Scientist: The target is the small ribosomal subunit protein bS20 from Brachyspira: MPNIASASKRLRQNEVRNLYNRKIKSFLNTQKKKVIKAVDSNDKNLASEEFKKYASALDKAARKSVIHANRAAAKKSDMMKKINAMN

The starting design is a 92-residue minibinder: PSREEILEAEIKESWANIAALFKRRDARLASLKADAGDDKDWHALVKFLQKETDKMKKLASDTRKEFDKEKDVEKKGIIVEGLAERLLKLMQ

Predicted structure:
Amino acid sequence: MPNIASASKRLRQNEVRNLYNRKIKSFLNTQKKKVIKAVDSNDKNLASEEFKKYASALDKAARKSVIHANRAAAKKSDMMKKINAMN
Amino acid sequence: PSREEILEAEIKESWANIAALFKRRDARLASLKADAGDDKDWHALVKFLQKETDKMKKLASDTRKEFDKEKDVEKKGIIVEGLAERLLKLMQ
Repeated sequence: MPNIASASKRLRQNEVRNLYNRKIKSFLNTQKKKVIKAVDSNDKNLASEEFKKYASALDKAARKSVIHANRAAAKKSDMMKKINAMN
Repeated sequence: PSREEILEAEIKESWANIAALFKRRDARLASLKADAGDDKDWHALVKFLQKETDKMKKLASDTRKEFDKEKDVEKKGIIVEGLAERLLKLMQ
């Protein structure tokens, strides 16, 4: 007789927080790509607008412990350097 | 305890784990929504995650109807564990 509680025990052990964190991280990557696309298109106004959205999303994710605050700060700094390097 | 008593206890635990899953997901969604402010993209993210949870809840509700019609304790166990397997796959 197979153990009928196996999958449901895995549901208890599955961290809903970690699952949402992966999807939120994917969303952060999508926001990052929007900034990069604007930078690659040499559209500084759009890059600045998209950066504000990306930076805000990073801050929200840090507040919910999806990423560490130090990591959020590093990602904002890295992107700002790219924007500042635009002509 | 008898085999039937063991199966009944495991079935009860299975449903409790599924209910706890939805409680945790709903609480997380509320927390994420509270942070959205004017951020339209964050609202879209929360809506996307909500749709996923709604699909899972509908699956559980439909499965519960099948479960309630079944009289055989072993078959009841297979039904609820099948639901748990499907929920795990939906979350991937």

How does it sit?

Colleague: The structures and binding outcomes here are all computed predictions, not measurements. Binder helix 3 and the beginning of helix 1 hold the target's N-terminal stretch, around I4 to L11. Farther along, helices 1 and 2 cover target Y20, I24 and F27, while binder D35, D39 and D41 pair with target lysines.

Scientist: True or false: relative to the start, L45Y would favor binding.

Colleague: False; it is predicted to disfavor binding strongly. Binder L45, in helix 2, rests against target F27, and with tyrosine no reliable bound arrangement emerges. The larger, more polar ring probably fits poorly there.

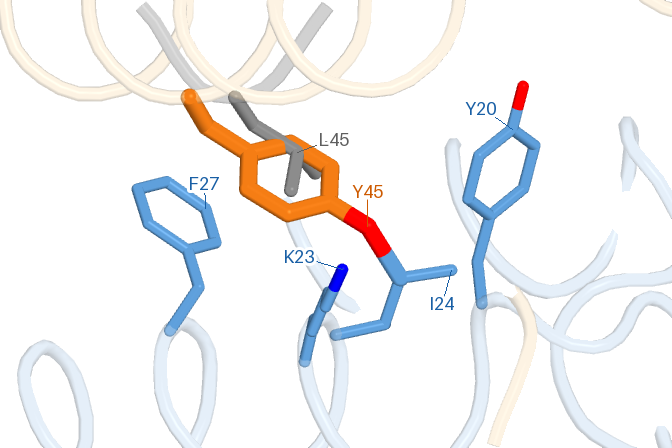
Binder mutation L45Y near target Y20, K23, I24 and F27, with the old side chain gray, the new one orange and target residues blue. Only one of the repeated predictions is pictured each time, with dashes for its possible hydrogen bonds; some don't hold up in repeat predictions, and the text doesn't count them.

Scientist: Briefly: L32D and binding?

Colleague: No real effect is predicted. The helix 1 leucine touches target I24; aspartate instead hydrogen-bonds to target Y20 and forms a salt bridge with target K64. These polar contacts may offset the lost packing.

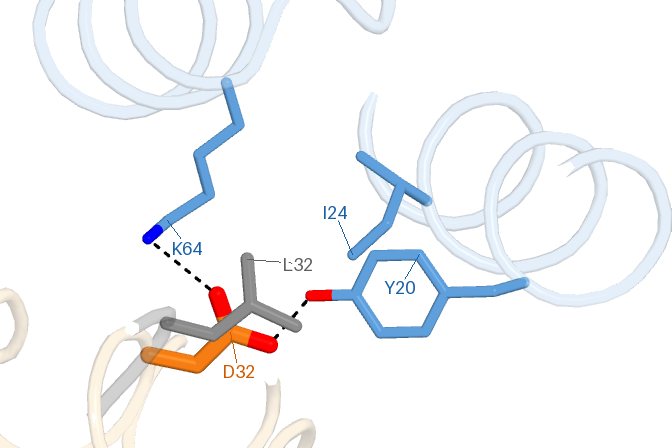
Binder mutation L32D near target Y20, I24 and K64.

Scientist: Is binding lower or higher after L49D?

Colleague: Much lower, by prediction. Binder L49, in helix 2, lies against target Y20 and K23, and the aspartate variant cannot be placed with confidence. Despite the nearby lysine, this spot seems to need nonpolar packing.

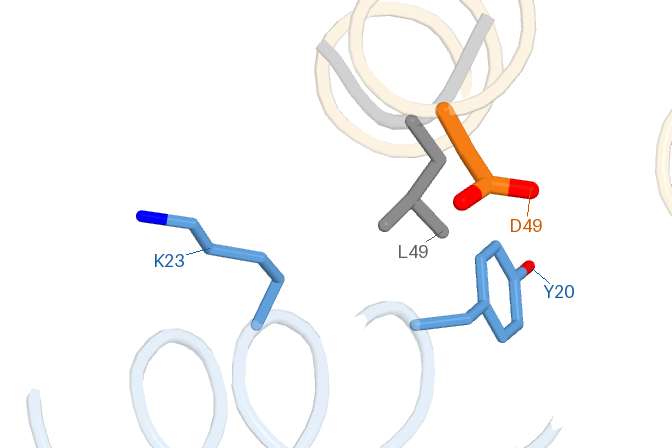
Binder mutation L49D beside target Y20 and K23.

Scientist: With R28Y, is binding tightened or loosened?

Colleague: Seemingly neither, as modelled. Like the arginine, this helix 1 tyrosine touches target Y20 and hydrogen-bonds to target N21. It also reaches target R17, without evident benefit.

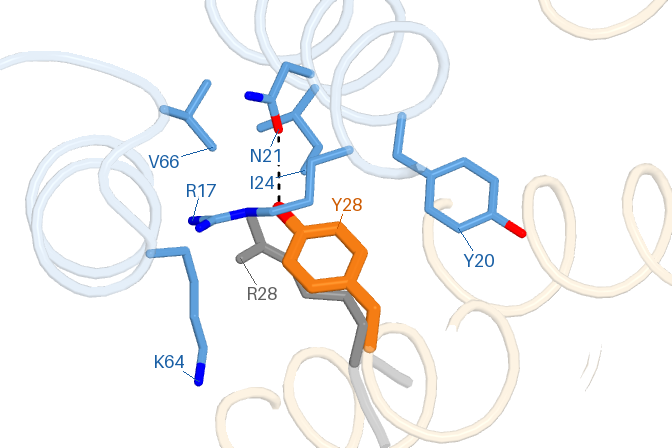
Binder mutation R28Y among target residues including R17, Y20 and N21.

Scientist: Rate D39K as positive, negative, or null for affinity.

Colleague: Strongly negative is the prediction. Binder D39, in the loop after helix 1, forms a salt bridge with target K60. Reversing its charge leaves no convincing complex, plausibly because the lysines repel. The start remains the running best.

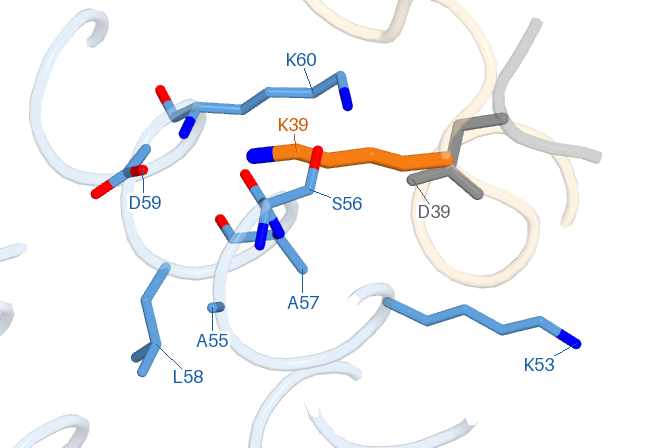
Binder mutation D39K, laid onto the earlier design's pose, near target K53, A57 and K60.

Scientist: True or false: relative to the running best, R25H would favor binding.

Colleague: True, by a wide predicted margin. The helix 1 arginine lies against target L19 and Y20. Histidine contacts target V16 and Y20 and hydrogen-bonds to that tyrosine, which binder L32 now touches too. A compact polar ring may suit this patch better than a long cation. R25H is carried forward.

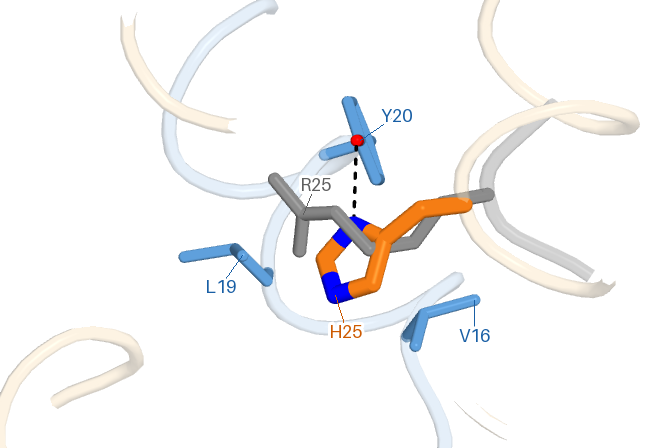
Binder mutation R25H beside target V16, L19 and Y20.

Scientist: What does S31D do to binding?

Colleague: Essentially nothing, in the prediction. The helix 1 serine already hydrogen-bonds to target K64. Aspartate makes a salt bridge there, but binder D35 already pairs with that lysine, so another acid may add little.

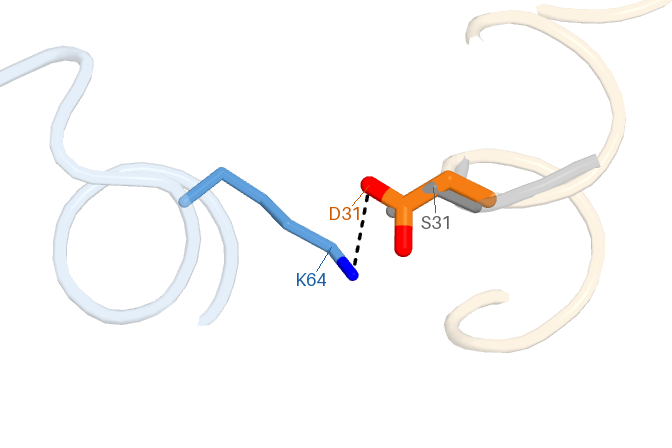
Binder mutation S31D beside target K64.

Scientist: Is binding lower or higher after L32K?

Colleague: Predicted binding is far lower. The leucine sits against target Y20 and I24, whereas lysine yields no dependable placement. Since aspartate is tolerated in the earlier trial, the likely trouble is losing the packing while bringing positive charge near target K64.

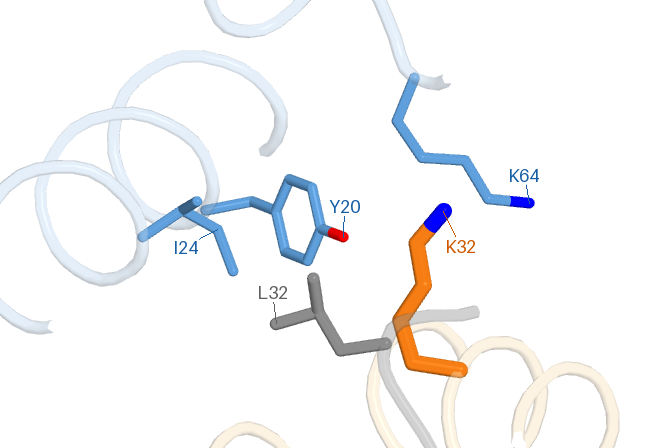
Binder mutation L32K near target Y20, I24 and K64.

Scientist: Does N17E tighten or loosen binding?

Colleague: Neither, by the look of the model. The helix 1 asparagine touches target R12 and hydrogen-bonds to the backbone of target S8. Glutamate gives up that serine for a salt bridge with the arginine, apparently an even trade.

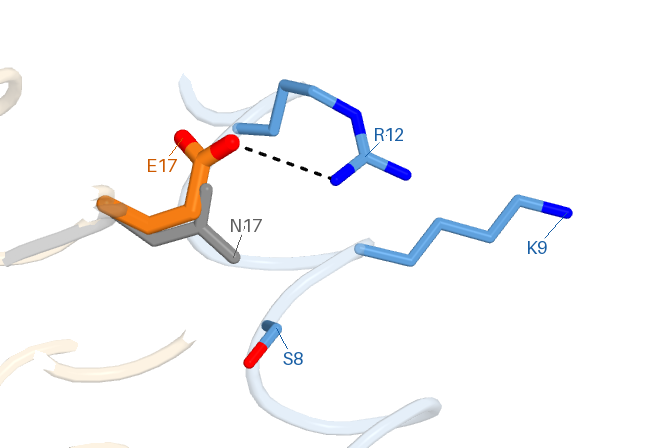
Binder mutation N17E near target S8, K9 and R12.

Scientist: Is R24A positive, negative, or null for affinity?

Colleague: Positive, as predicted. This helix 1 arginine hydrogen-bonds to the target backbone at L11 and N14 and touches target V16. Alanine keeps only the valine contact, and binder L21 now reaches that valine too. Removing a bulky cation may let the helix settle against this basic target. R24A joins R25H in the running best.

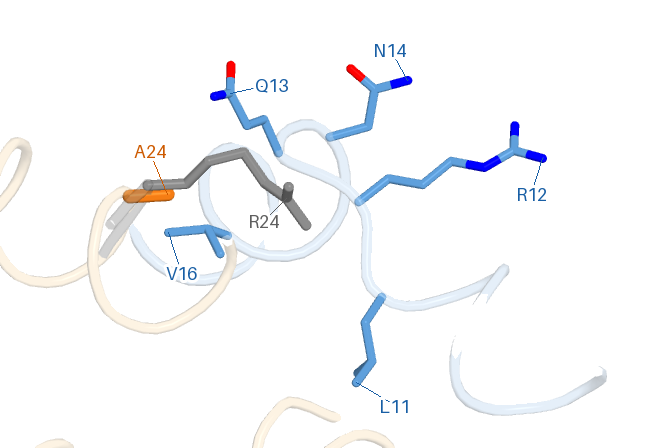
Binder mutation R24A among target residues including L11, N14 and V16.

Scientist: True or false: D35A would favor binding.

Colleague: False; expected binding falls sharply. At this helix 1 position, alanine preserves the contacts with target K60 but loses both packing and the salt bridge with target K64. That charge pair looks important, although binder H25 also loses its hydrogen bond to target Y20.

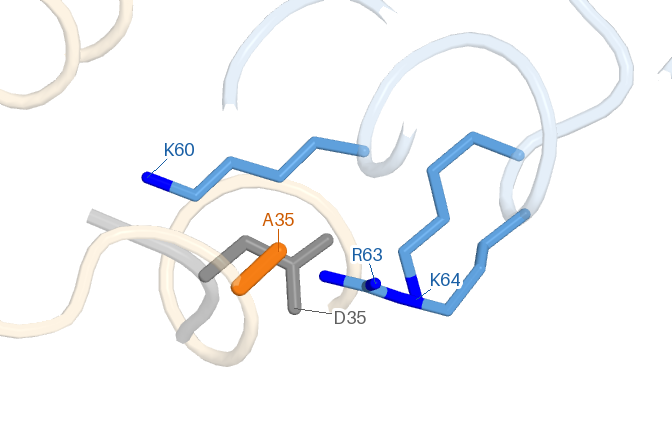
Binder mutation D35A near target K60, R63 and K64.

Scientist: Briefly: R28S and binding?

Colleague: No appreciable computed effect. The arginine touches target Y20 and the like-charged target R17; serine keeps only the tyrosine contact. Relief from repulsion may balance the lost packing.

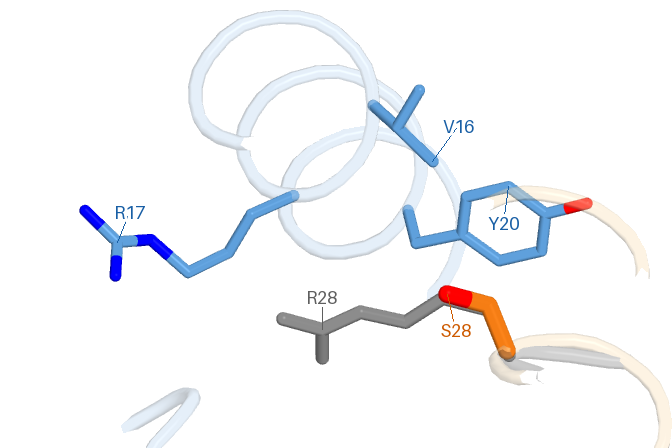
Binder mutation R28S near target V16, R17 and Y20.

Scientist: Is binding lower or higher after E81L?

Colleague: Neither; it is predicted to be essentially the same. The helix 3 glutamate touches target I4 and A5 and hydrogen-bonds to the target backbone from S6 to S8. Leucine keeps only the isoleucine contact. Binder N17 gains a hydrogen bond to target S8, but the contacts don't fully explain this tolerance.

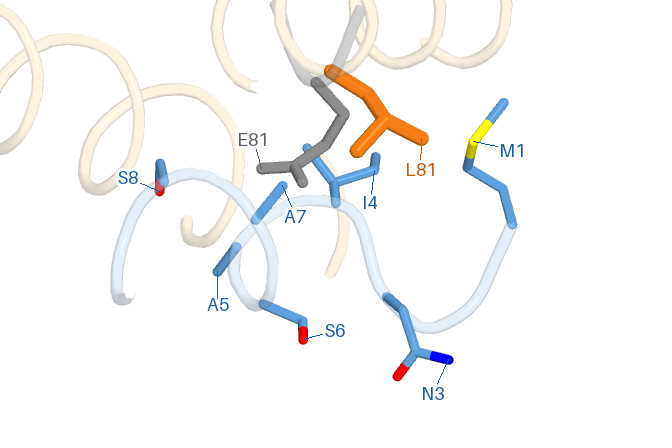
Binder mutation E81L near target I4, A5, S6, A7 and S8.

Scientist: With A24Y, is binding tightened or loosened?

Colleague: Loosened, according to the prediction. Alanine touches only target V16, while tyrosine also reaches target R12 and Q13. Alanine outranks both arginine and tyrosine, which suggests that small size matters more here than extra contacts.

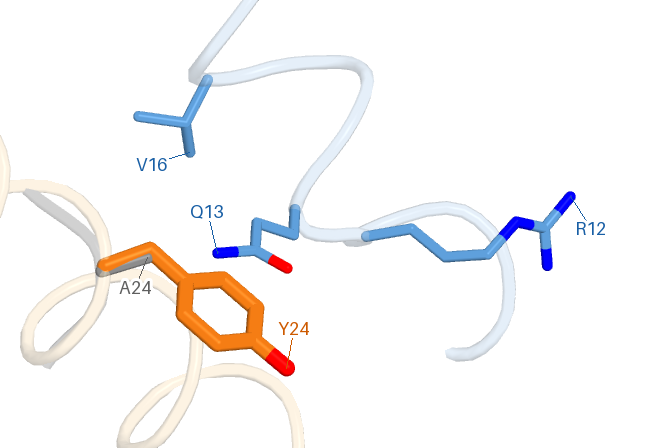
Binder mutation A24Y beside target R12, Q13 and V16.

Scientist: How would you rate L49W for affinity?

Colleague: Strongly negative, as computed. Leucine contacts target Y20 and K23; tryptophan shifts to target V16, L19 and Y20, and binder H25 and L29 lose their hold on that tyrosine. The big ring probably crowds them out.

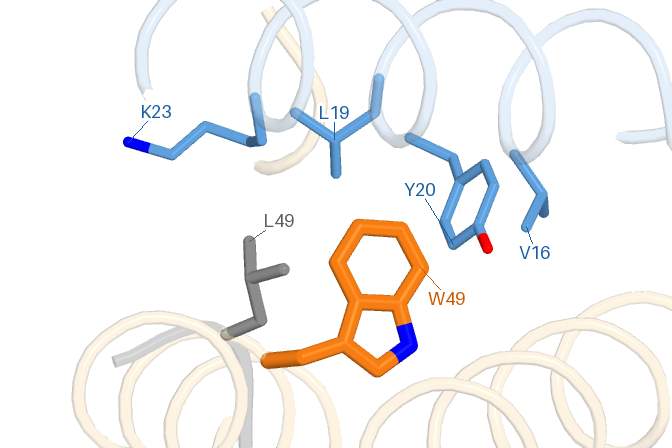
Binder mutation L49W near target V16, L19, Y20 and K23.

Scientist: True or false: relative to the running best, L32F would favor binding.

Colleague: False; the predicted loss is large. Phenylalanine touches target Y20, I24 and K64, as leucine does. However, binder H25 and D35 lose hydrogen bonds to target Y20 and K60, respectively, and binder D41 loses its salt bridge with target K53. The extra bulk may disturb the surrounding fit.

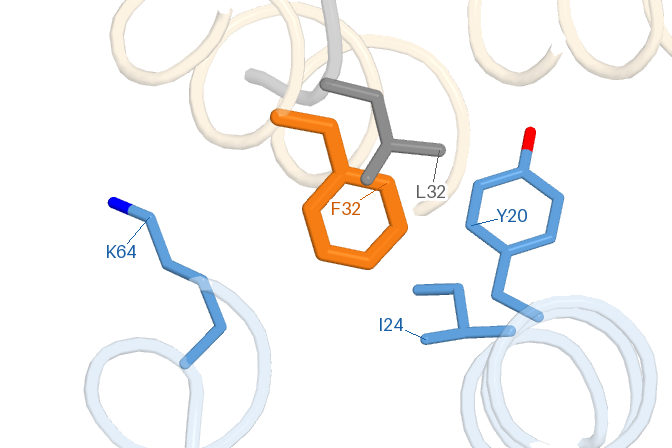
Binder mutation L32F near target Y20, I24 and K64.

Scientist: Briefly: R3L and binding?

Colleague: No real effect is expected. The arginine, early in helix 1, only grazes target M1, and leucine makes no lasting contact, so little seems to be at stake.

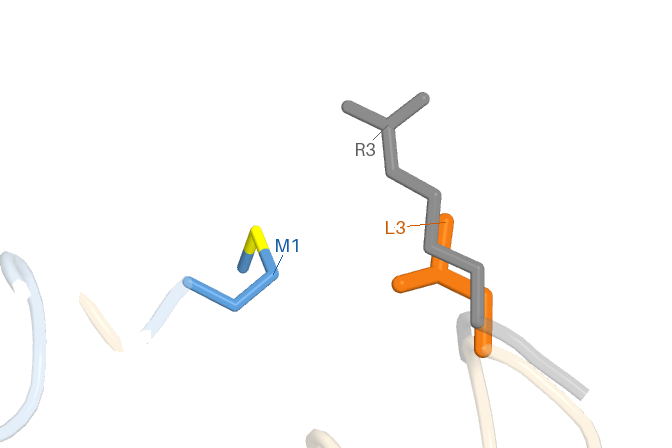
Binder mutation R3L near target M1.

Scientist: Which design ranks best overall?

Colleague: The one carrying R24A and R25H. It has a confidently modelled interface and is predicted to bind far better than the start: PSREEILEAEIKESWANIAALFKAHDARLASLKADAGDDKDWHALVKFLQKETDKMKKLASDTRKEFDKEKDVEKKGIIVEGLAERLLKLMQ

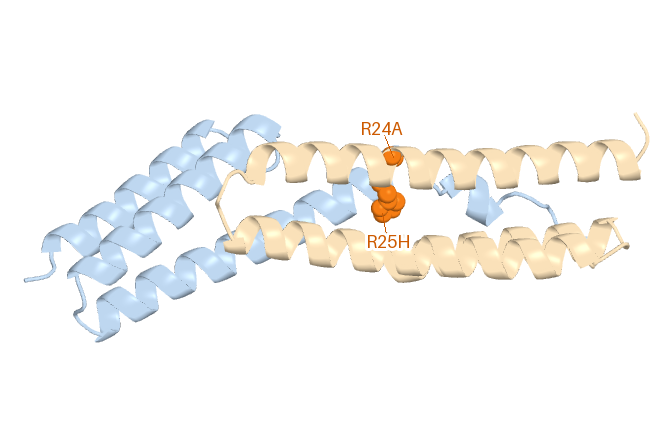
The whole final complex, with the target pale blue, the binder pale orange and the side chains from R24A and R25H as orange spheres.

Scientist: So what does this target want from a binder?

Colleague: The predictions favor a close fit around target V16, Y20, I24 and F27. On the binder, that means a small residue at 24, histidine at 25, and leucines at 32, 45 and 49, although aspartate is tolerated at 32 in the starting design. They also favor acids at binder 35 and 39, facing target K64 and K60. Binder positions 3, 17, 28, 31 and 81 accept the mutations tried without clear gain.

The changes to avoid are the larger aromatics tried at binder 24, 32, 45 and 49, lysine at 32 or 39, aspartate at 49, and loss of the acid at 35.